The binder covers a shallow face of the target where the edges of several strands and the loops between them meet one side of a helix. The surface is mostly basic, with a row of arginines and a lysine. Two acidic side chains, several glycines and a small greasy patch on the helix break it up. The target is the glutamate synthase alpha subunit C-terminal domain-containing protein, from bacteria, and the binder is a nanobody. Everything said here about binding was computed from predicted structures, outcomes included; nothing was measured.

Target sequence: MESVTRITYDARGLVEPDVTVPRVSEIEDGRATFDATELTTRQINAELRWLLYDQGLEDVTILNPRSRHSIATGILTRCRITIDGSLGYFGATMLDGPEVHIKGRVGWSSCQNMMSGVVVIDGNAGSLTAAALRGGDVVCRGRVGARTGIDQKGGTIIVCGDAGSMTGFMMQRGRQIILGDVGPGLGDSMYDGTIYVGGRVKSLGVDCVPGEWTDADTELIERKFRIYGLGDPPELQKFVCGKQLYNYDTLEPSERKLVL

Starting nanobody: QVQLVESGGGSVQAGGSLRLSCAASGSDLRIVEMGWYRQAPGKQRELVAAIYFSGTTDYADFVKGRFTISRDNAKNTVYLQMNSLKPEDTAVYYCKAEFMGYKDDDLYYDYWGQGTQVTVSS

Predicted structure:
């Protein structure tokens, strides 16, 4: 592999200095666990950031998040976060590097703007899941709502259940693998990228057309299923961007890359 | 640079046990698979056991419940507990680690250890 240039945002710029946290974490052998039952969202995030950035830990478990909003936002360091319960809106956003395992459901707008990392959601997710994903993998074991991966710019989204309307709206790059049915308007206004669907496709959006299956598709699907323990891959339909520039057949090779 | 440090090999009588370990270091990339392969003289390298990111495991049919793969994610270390060893298990055992590339460009990188000899006497 060529050397990887990692761009990491300074998460300390998101510090809330006036938040008092009781420091209830149990730390053992480089791992921390804390119970969020009596904590506010700000306290949960402050404790998490203290453990990761000030204490230098790389493995944190949060118990009983109780559907709070905006949990685990803006984490820009490599770590493992286990969330034993459900999250509300805006969970696990703005990530760069973390592995996050959410054992419950998530609300709207989870996993937005991830630069790298892995998020696994055991339950269902709401609308706008993984909006503007740039890299890494988001795996939802349940169903998702509308506009999954809107503005996706890279990375891979895997949904084991059904997806709602306008899945992949304005997708620019990356992949989505939807095992269930998808609602109307699949891939509407996509510029590039690939969407795989196992179930029924209600209708295609503008510029979304069936794609030709290749060995690379098989290799990708089998590897992802193996990595995430999803069993044997089912037969999947492939969809890609059908948009072409005016006079595409006469473009110079360099100009053809511009349609991407 | 990626390093895979293997240990735990050696000689044992048939019916005995050995525990192999392999620690991966030298990369910030995410490990998506670790496992063990073996190669006996004159034979091709074959899978023994693997453990994936999800925790799902694969075992070769010849293992038949005698070996158990496990891992410690904090140490990027995989273990192979080998019980009820048979002379047929004599081979060089290689650790493998597969890393996922930083950006989602479908790049995966395999690295192999130098191997550790396991010898089972009848």
């Amino acid at each position: 592999m060529e050397s990887v240039t990692r761009i990491t945002y300074d998460a300390r710029g998101l510090v809330e200095p006036d938040v008092t946290v009781p420091r209830v974490s149990e730390i053992e052998d480089g791992r921390a666990t804390f119970d969020a039952t009596e904590l506010t969202t700000r306290q949960i995030n402050a404790e998490l950031r203290w453990l990761l950035y000030d204490q230098g830990l790389e493995d944190v478990t949060i118990l009983n998040p109780r559907s709070r909003h905006s949990i685990a936002t803006g984490i820009l360091t490599r770590c493992r976060i286990t969330i034993d319960g459900s999250l509300g809106y805006f969970g696990a956003t703005m990530l760069d590097g973390p592995e996050v395992h959410i054992k419950g459901r998530v609300g709207w707008s989870s996993c937005q703007n991830m630069m790298s990392g892995v998020v696994v959601i055991d339950g269902n997710a709401g609308s706008l899941t993984a909006a503007a994903l740039r890299g890494g993998d988001v795996v939802c074991r349940g169903r998702v709502g509308a506009r999954t991966g809107i503005d996706q710019k890279g990375g891979t989204i895997i949904v084991c259940g059904d997806a709602g309307s306008m899945t992949g709206f304005m997708m620019q790059r990356g992949r989505q693998i939807i095992l269930g049915d998808v609602g109307p308007g699949l891939g509407d206004s996509m510029y590039d990228g690939t969407i795989y669907v196992g179930g029924r496709v209600k209708s295609l959006g503008v510029d979304c057309v069936p794609g030709e299956w290749t060995d690379a598709d098989t290799e990708l699907i089998e590897r992802k299923f193996r990595i995430y323990g999803l069993g044997d891959p089912p037969e999947l339909q492939k969809f890609v961007c059908g948009k072409q520039l005016y006079n595409y057949d006469t473009l110079e090779p360099s100009e053809r890359k511009l349609v991407l | 640079q990626v390093q895979l440090v293997e240990s735990g090999g050696g000689s044992v009588q048939a019916g005995g046990s050995l525990r192999l370990s392999c620690a991966a270091s030298g990369s910030d990339l995410r490990i998506v698979e670790m496992g063990w392969y073996r190669q006996a003289p004159g034979k091709q390298r074959e899978l023994v056991a693997a453990i994936y990111f999800s925790g799902t495991t694969d075992y070769a049919d010849f293992v038949k419940g005698r070996f158990t793969i496990s891992r410690d994610n904090a140490k990027n270390t995989v273990y192979l507990q080998m019980n009820s060893l048979k002379p047929e298990d004599t081979a060089v055992y290689y650790c493998k680690a597969e890393f996922m590339g930083y950006k989602d460009d479908d790049l995966y990188y395999d690295y192999w250890g130098q191997g550790t000899q396991v010898t089972v006497s009848s």

Numbers run sequentially along each chain and do not follow an antibody numbering scheme.

On the target, the strands supplied Arg80, Glu99, Val118, Asp137, Thr156 and Arg175, and the helix supplied Leu220, Arg223, Lys224, Arg226, Ile227 and Tyr228. In the starting model, the binder's CDR1 placed Arg30 in a salt bridge with target Glu99 and Val32 against target Ile227. In CDR2, Tyr52 and Phe53 covered the helix's greasy patch, while Ser54 hydrogen-bonded to the backbone of target Ile227 and Gly229. In CDR3, Glu98 paired with target Arg223, Asp106 paired with target Arg175, and Tyr108 lay across target Arg223 and Ile227 with a hydrogen bond to target Lys224.

## Trial 1: V32I and Y108F

Modeling suggested that, upon V32I and Y108F, the binder lost a great deal of affinity for the target. The starting design stayed the template. Val32, in CDR1, had packed on target Ile227, and Tyr108, in CDR3, had combined its packing with a hydrogen bond to target Lys224. The mutant could not be placed on the target with confidence, so there were no new contacts to read. Phenylalanine has no hydroxyl, so the polar contact at 108 was probably missed, but the pair could not show which mutation did the harm.

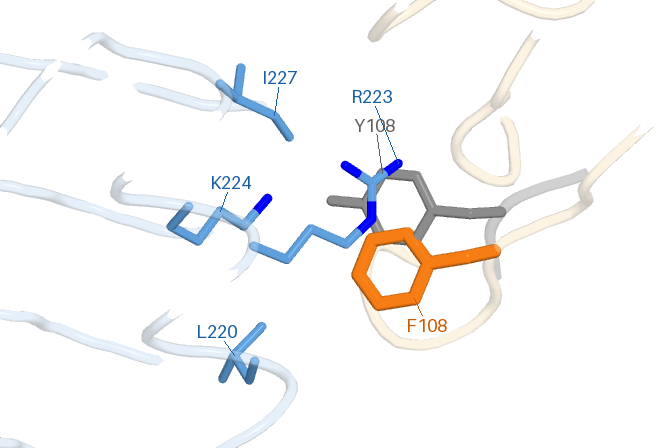
Y108F, with the old side chain in gray, the new one in orange and target residues Leu220, Arg223, Lys224 and Ile227 in blue. Only one of the repeated predictions is pictured each time, with dashes for its possible hydrogen bonds; the text counts only contacts that most of the models share.

## Trial 2: L29G

With L29G, the binder was expected to bind much more tightly, and the mutant became the template. Leu29, in CDR1, had made only slight contact with target Arg78, and glycine made no lasting contact at all. Elsewhere, the backbone hydrogen bond from Asp28 to target Arg78 disappeared, while Asp105 in CDR3 gained a hydrogen bond to the backbone of target Gly136, although that put it near the like-charged Asp137. These modest changes do not account for so large a predicted gain. Glycine's extra flexibility may have helped the loop settle, but the contacts cannot confirm it.

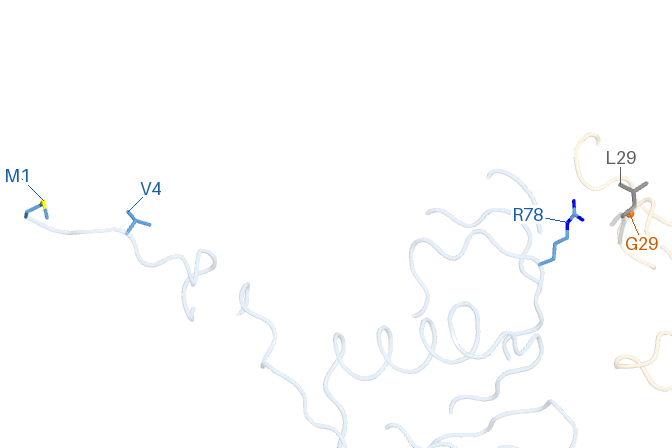
L29G in CDR1, shown with target residues Met1, Val4 and Arg78.

## Trial 3: Y108F

Of the two, the template and the Y108F mutant, the better predicted binder of the target was the template, which was kept. This was the CDR3 mutation from the first pair, now alone and on the L29G background. Phe108 still packed on target Arg223 and Ile227 but no longer hydrogen-bonded to target Lys224. The model also gained a salt bridge from Lys103 to target Asp96 and a backbone hydrogen bond from Asp105 to target Lys224, and lost the packing of Thr56 on target Gly229. The likeliest reason for the deficit is the missing hydroxyl, which the new contacts did not seem to repay.

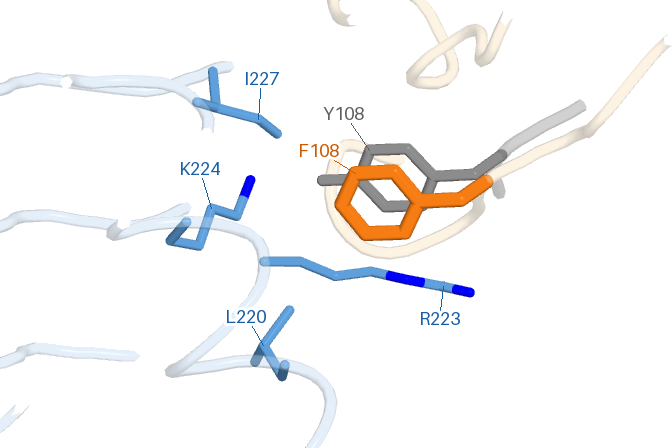
Y108F on its own, with target residues Leu220, Arg223, Lys224 and Ile227.

## Trial 4: Y102Q

Y102Q, standing against the template, was predicted to underperform it, and the template was unchanged. Tyr102, in CDR3, had packed on target Arg78. Gln102 hydrogen-bonded to target Arg78 and Ser116 instead, and the backbones of Asp28 and Gly29 also formed hydrogen bonds to Arg78. The mutant therefore had more polar contacts and still fared worse. A plausible reading is that the broad aromatic ring covered the arginine better than a smaller amide could.

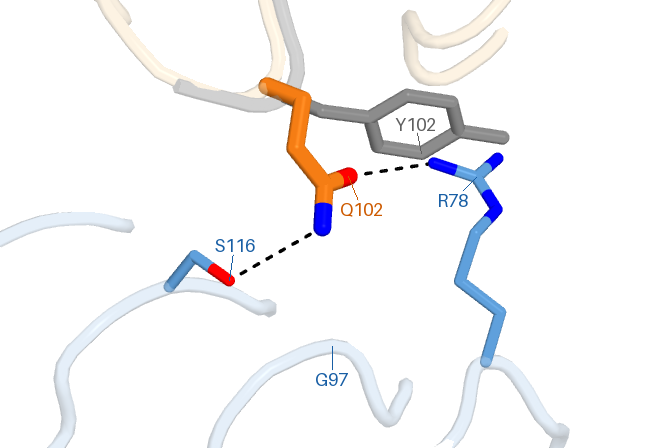
Y102Q in CDR3, with target residues Arg78, Gly97 and Ser116.

## Trial 5: K103T

Modeling suggested that, upon K103T, the binder retained its affinity for the target, and the template was kept. Lys103, in CDR3, had no steady contact with the target, and neither did Thr103. With nothing at the interface to lose or gain, a neutral result is what one would expect.

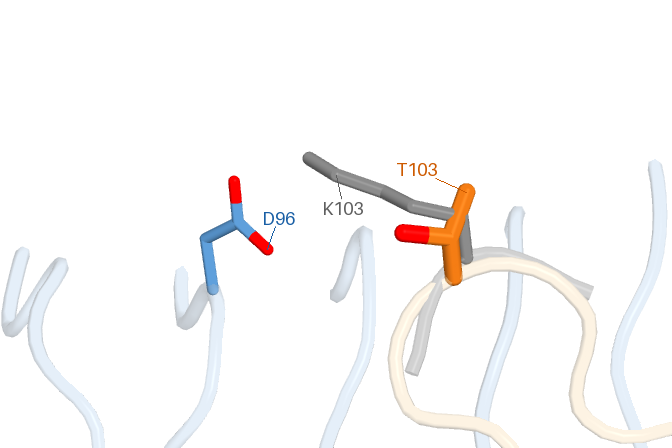
K103T in CDR3, with the nearby target residue Asp96.

## Trial 6: E98R and Y108R

With E98R and Y108R, the binder was expected to bind far less tightly, so the template stood. Both positions are in CDR3 and faced target Arg223, Glu98 through a salt bridge and Tyr108 through packing. Arg98 made no steady contact. Arg108 found a salt bridge with target Glu219 but sat close to the like-charged Arg223. The whole pose shifted, and Arg30 exchanged target Glu99 for Asp137, ending up near the positive Lys224. Adding two positive charges to a basic surface probably caused repulsion, though the trial did not separate the two mutations.

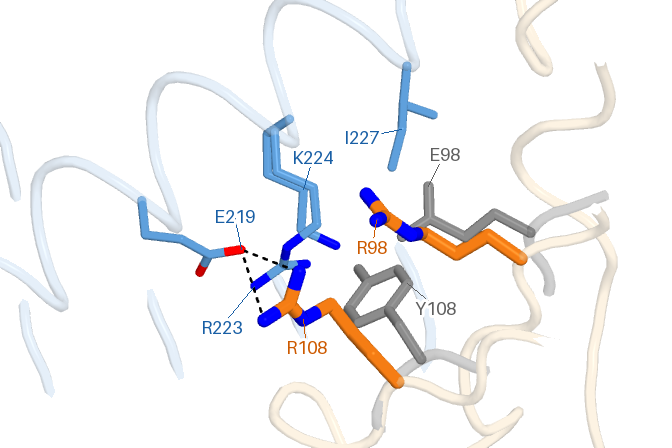
E98R and Y108R together, with target residues Glu219, Arg223, Lys224 and Ile227.

## Trial 7: Y108E

Of the two, the template and the Y108E mutant, the better predicted binder was the template, by a wide margin. Tyr108 had packed on target Arg223 and Ile227 and hydrogen-bonded to target Lys224. With Glu108, no reliable placement emerged. A negative charge might look welcome beside an arginine and a lysine, but glutamate has no aromatic ring to cover Ile227, and that loss may have outweighed any attraction.

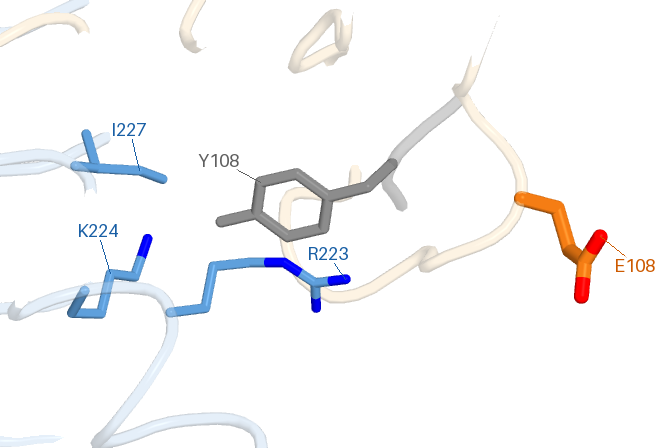
Y108E laid onto the earlier design's pose, with target residues Arg223, Lys224 and Ile227.

## Trial 8: R30Y and Y52M

R30Y and Y52M, standing against the template, were predicted to underperform it badly, and the template was kept. Arg30, in CDR1, had bridged to target Glu99, hydrogen-bonded to the backbone of Gly97 and packed on Gly117 and Val118. Tyr52, in CDR2, had packed on target Arg226 and Ile227. The mutant gave no trustworthy pose. Tyrosine cannot replace arginine's charge opposite Glu99, which may have contributed, but the blame could equally lie with Met52.

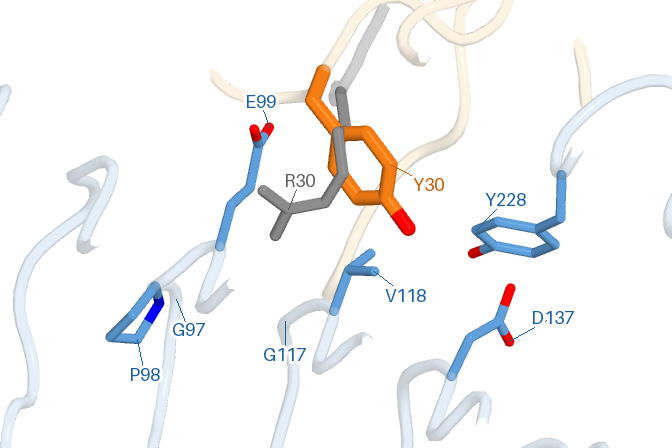
R30Y laid onto the earlier design's pose, with target residues Gly97, Pro98, Glu99, Gly117, Val118, Asp137 and Tyr228.

## Trial 9: F53L and E98V

Modeling suggested that, upon F53L and E98V, the binder gained affinity for the target, and the mutant became the template. In CDR2, Leu53 kept Phe53's packing on target Val118, Ile227 and Tyr228 but gave up its contact with Glu99. In CDR3, Val98 lost Glu98's salt bridge with target Arg223 and merely grazed that residue. Arg30 also stopped packing on Glu99, though its salt bridge there remained. On contacts alone this looks like a loss, so the gain is unexplained, and it cannot be assigned to either mutation.

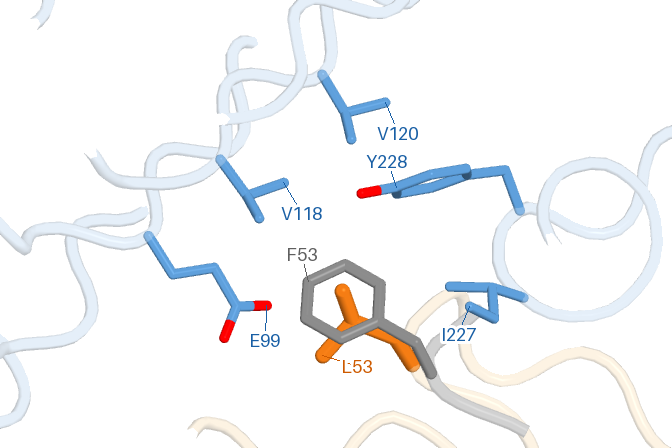
F53L in CDR2, with target residues Glu99, Val118, Val120, Ile227 and Tyr228.

## Trial 10: D105S and D106A

With D105S and D106A, the binder was expected to bind more tightly, and the mutant became the template. Asp105, in CDR3, had hydrogen-bonded to the backbone of target Gly136 while sitting near the like-charged Asp137. Ser105 still packed on Gly136, hydrogen-bonded to Asp137 and Thr156, and made a backbone hydrogen bond to Lys224. Next to it, Ala106 lost Asp106's salt bridge with target Arg175, but Asp104 formed one in its place. Relief of the repulsion at Asp137 probably helped, although the two mutations were never tested apart.

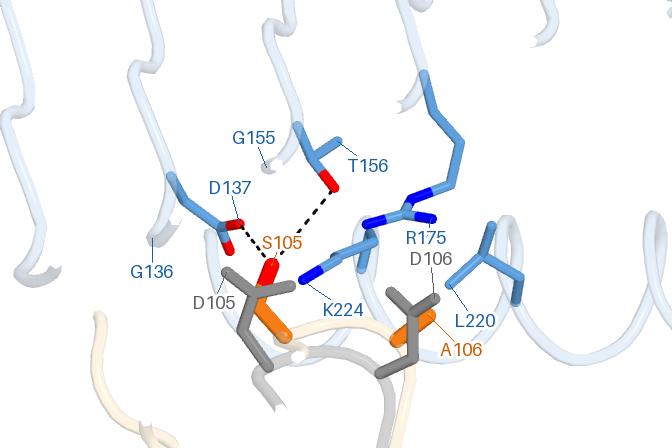
D105S and D106A, with target residues Gly136, Asp137, Gly155, Thr156, Arg175, Leu220 and Lys224.

## Trial 11: R30T and S54G

Of the two, the template and the R30T and S54G mutant, the better predicted binder was neither, and the template was kept. Thr30 only brushed target Gly97, Gly117 and Val118, without Arg30's salt bridge to Glu99. In CDR2, Gly54 kept the backbone-to-backbone hydrogen bond with target Ile227 but lost Ser54's side-chain contacts with Ile227, Tyr228 and Gly229. Met100 newly packed on target Gly136, while framework Arg71 came near the like-charged Arg80. The backbone bond at 54 may have preserved much of that site's value.

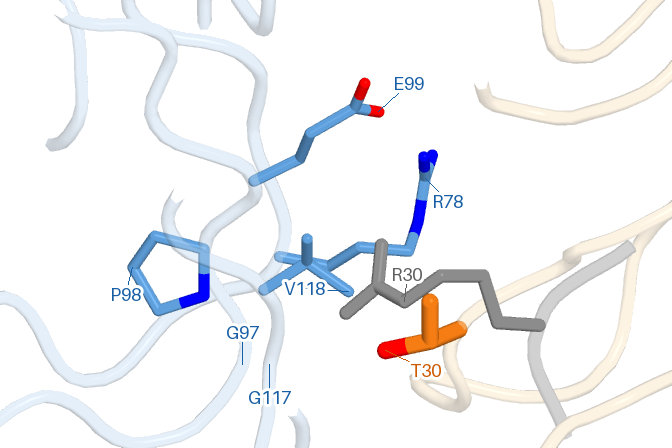
R30T in CDR1, with target residues Arg78, Gly97, Pro98, Glu99, Gly117 and Val118.

## Trial 12: A106Q and Y108V

A106Q and Y108V, standing against the template, were predicted to underperform it, so the template stayed. Gln106 gained packing and a hydrogen bond on target Arg175, but Asp104's salt bridge with that arginine was lost. Val108 kept only the packing on target Arg223, without Tyr108's contacts to Ile227 and Lys224. Ser105 also lost its hydrogen bond to Thr156, and Leu53 its packing on Val118. Valine is small and nonpolar, so it probably could not fill tyrosine's role, though Gln106 may share the cost.

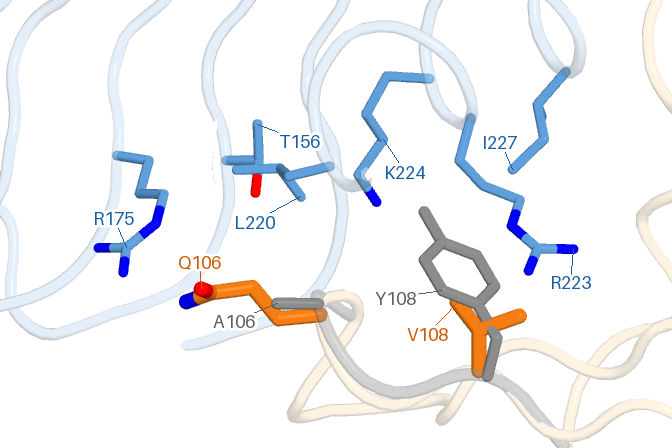
A106Q and Y108V, with target residues Thr156, Arg175, Leu220, Arg223, Lys224 and Ile227.

## Trial 13: R30T

Modeling suggested that, upon R30T, the binder retained its affinity for the target, and the template was unchanged. Alone, Thr30 again made only light contact with target Gly97, Gly117 and Val118 and lost the salt bridge to Glu99. Met100 again packed on Gly136, and Ser105 added a hydrogen bond to the backbone of Thr156. Those small gains may have offset the lost charge pair.

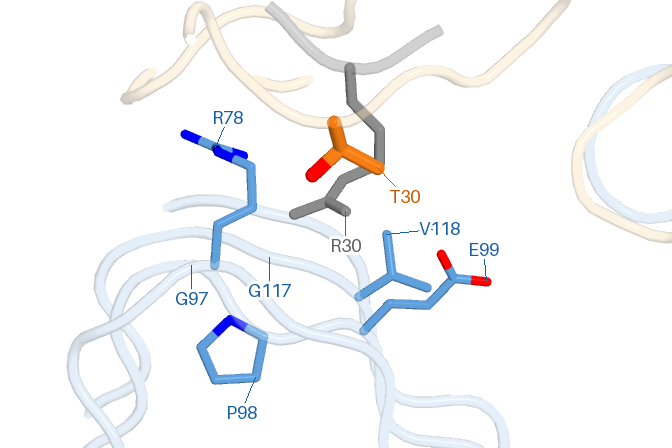
R30T on its own, with target residues Arg78, Gly97, Pro98, Glu99, Gly117 and Val118.

## Trial 14: S54D and D104I

With S54D and D104I, the binder was expected to bind far less tightly, and the template was kept. Ser54 had hydrogen-bonded to target Ile227 and Gly229 and packed on Tyr228, while Asp104 had held the salt bridge with target Arg175. The mutant had no dependable pose. Isoleucine cannot form a salt bridge, which probably hurt, but the share due to Asp54 is unknown.

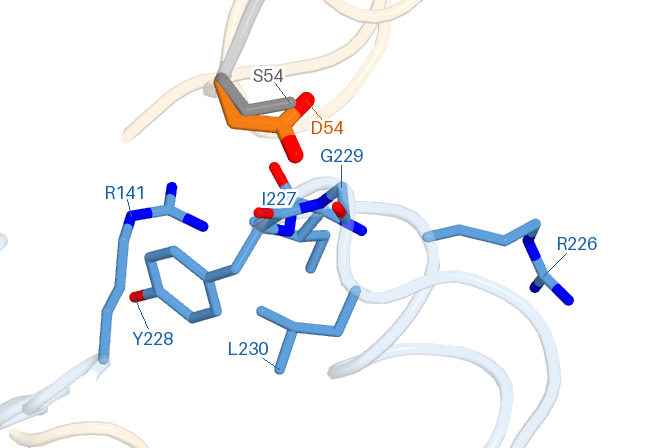
S54D laid onto the earlier design's pose, with target residues Arg141, Arg226, Ile227, Tyr228, Gly229 and Leu230.

## The final design

The best design overall was the template from trial 10, carrying L29G, F53L, E98V, D105S and D106A. It was predicted to bind far better than the starting nanobody.

Final sequence: QVQLVESGGGSVQAGGSLRLSCAASGSDGRIVEMGWYRQAPGKQRELVAAIYLSGTTDYADFVKGRFTISRDNAKNTVYLQMNSLKPEDTAVYYCKAVFMGYKDSALYYDYWGQGTQVTVSS

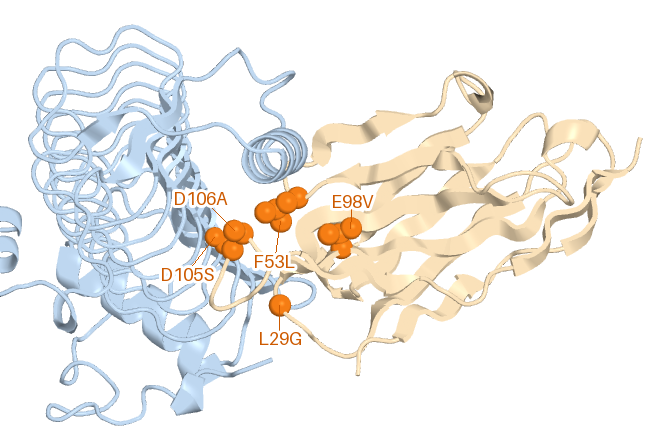
The whole final complex, with the target in pale blue, the binder in pale orange and the side chains that differ from the start as orange spheres.

## What this target wants from a binder

The predictions favor a tyrosine at 108 above all. It covers target Arg223 and Ile227 and hydrogen-bonds to Lys224, and phenylalanine and glutamate each did worse alone, as did valine and arginine in pairs. Tyr102 suits target Arg78 better than glutamine did. Around target Ile227, the final model uses Val32, Tyr52 and a greasy side chain at 53, where leucine was accepted alongside E98V.

At 105, a small polar serine appears to suit target Asp137 and Thr156 better than an acid, though D106A came with it. One acid facing target Arg175 looks useful, and Asp104 fills that role. Position 54 should keep its backbone bond to Ile227: serine works, and glycine was tolerated beside R30T. Arg30 can become threonine at no predicted cost, Lys103 is free to vary, and glycine at 29 was strongly favored for reasons the contacts do not show.

The changes to avoid are extra positive charge facing Arg223 and the loss of the ring at 108. Aspartate at 54, isoleucine at 104 and the R30Y and Y52M pair are also poor bets, though their separate effects remain unresolved.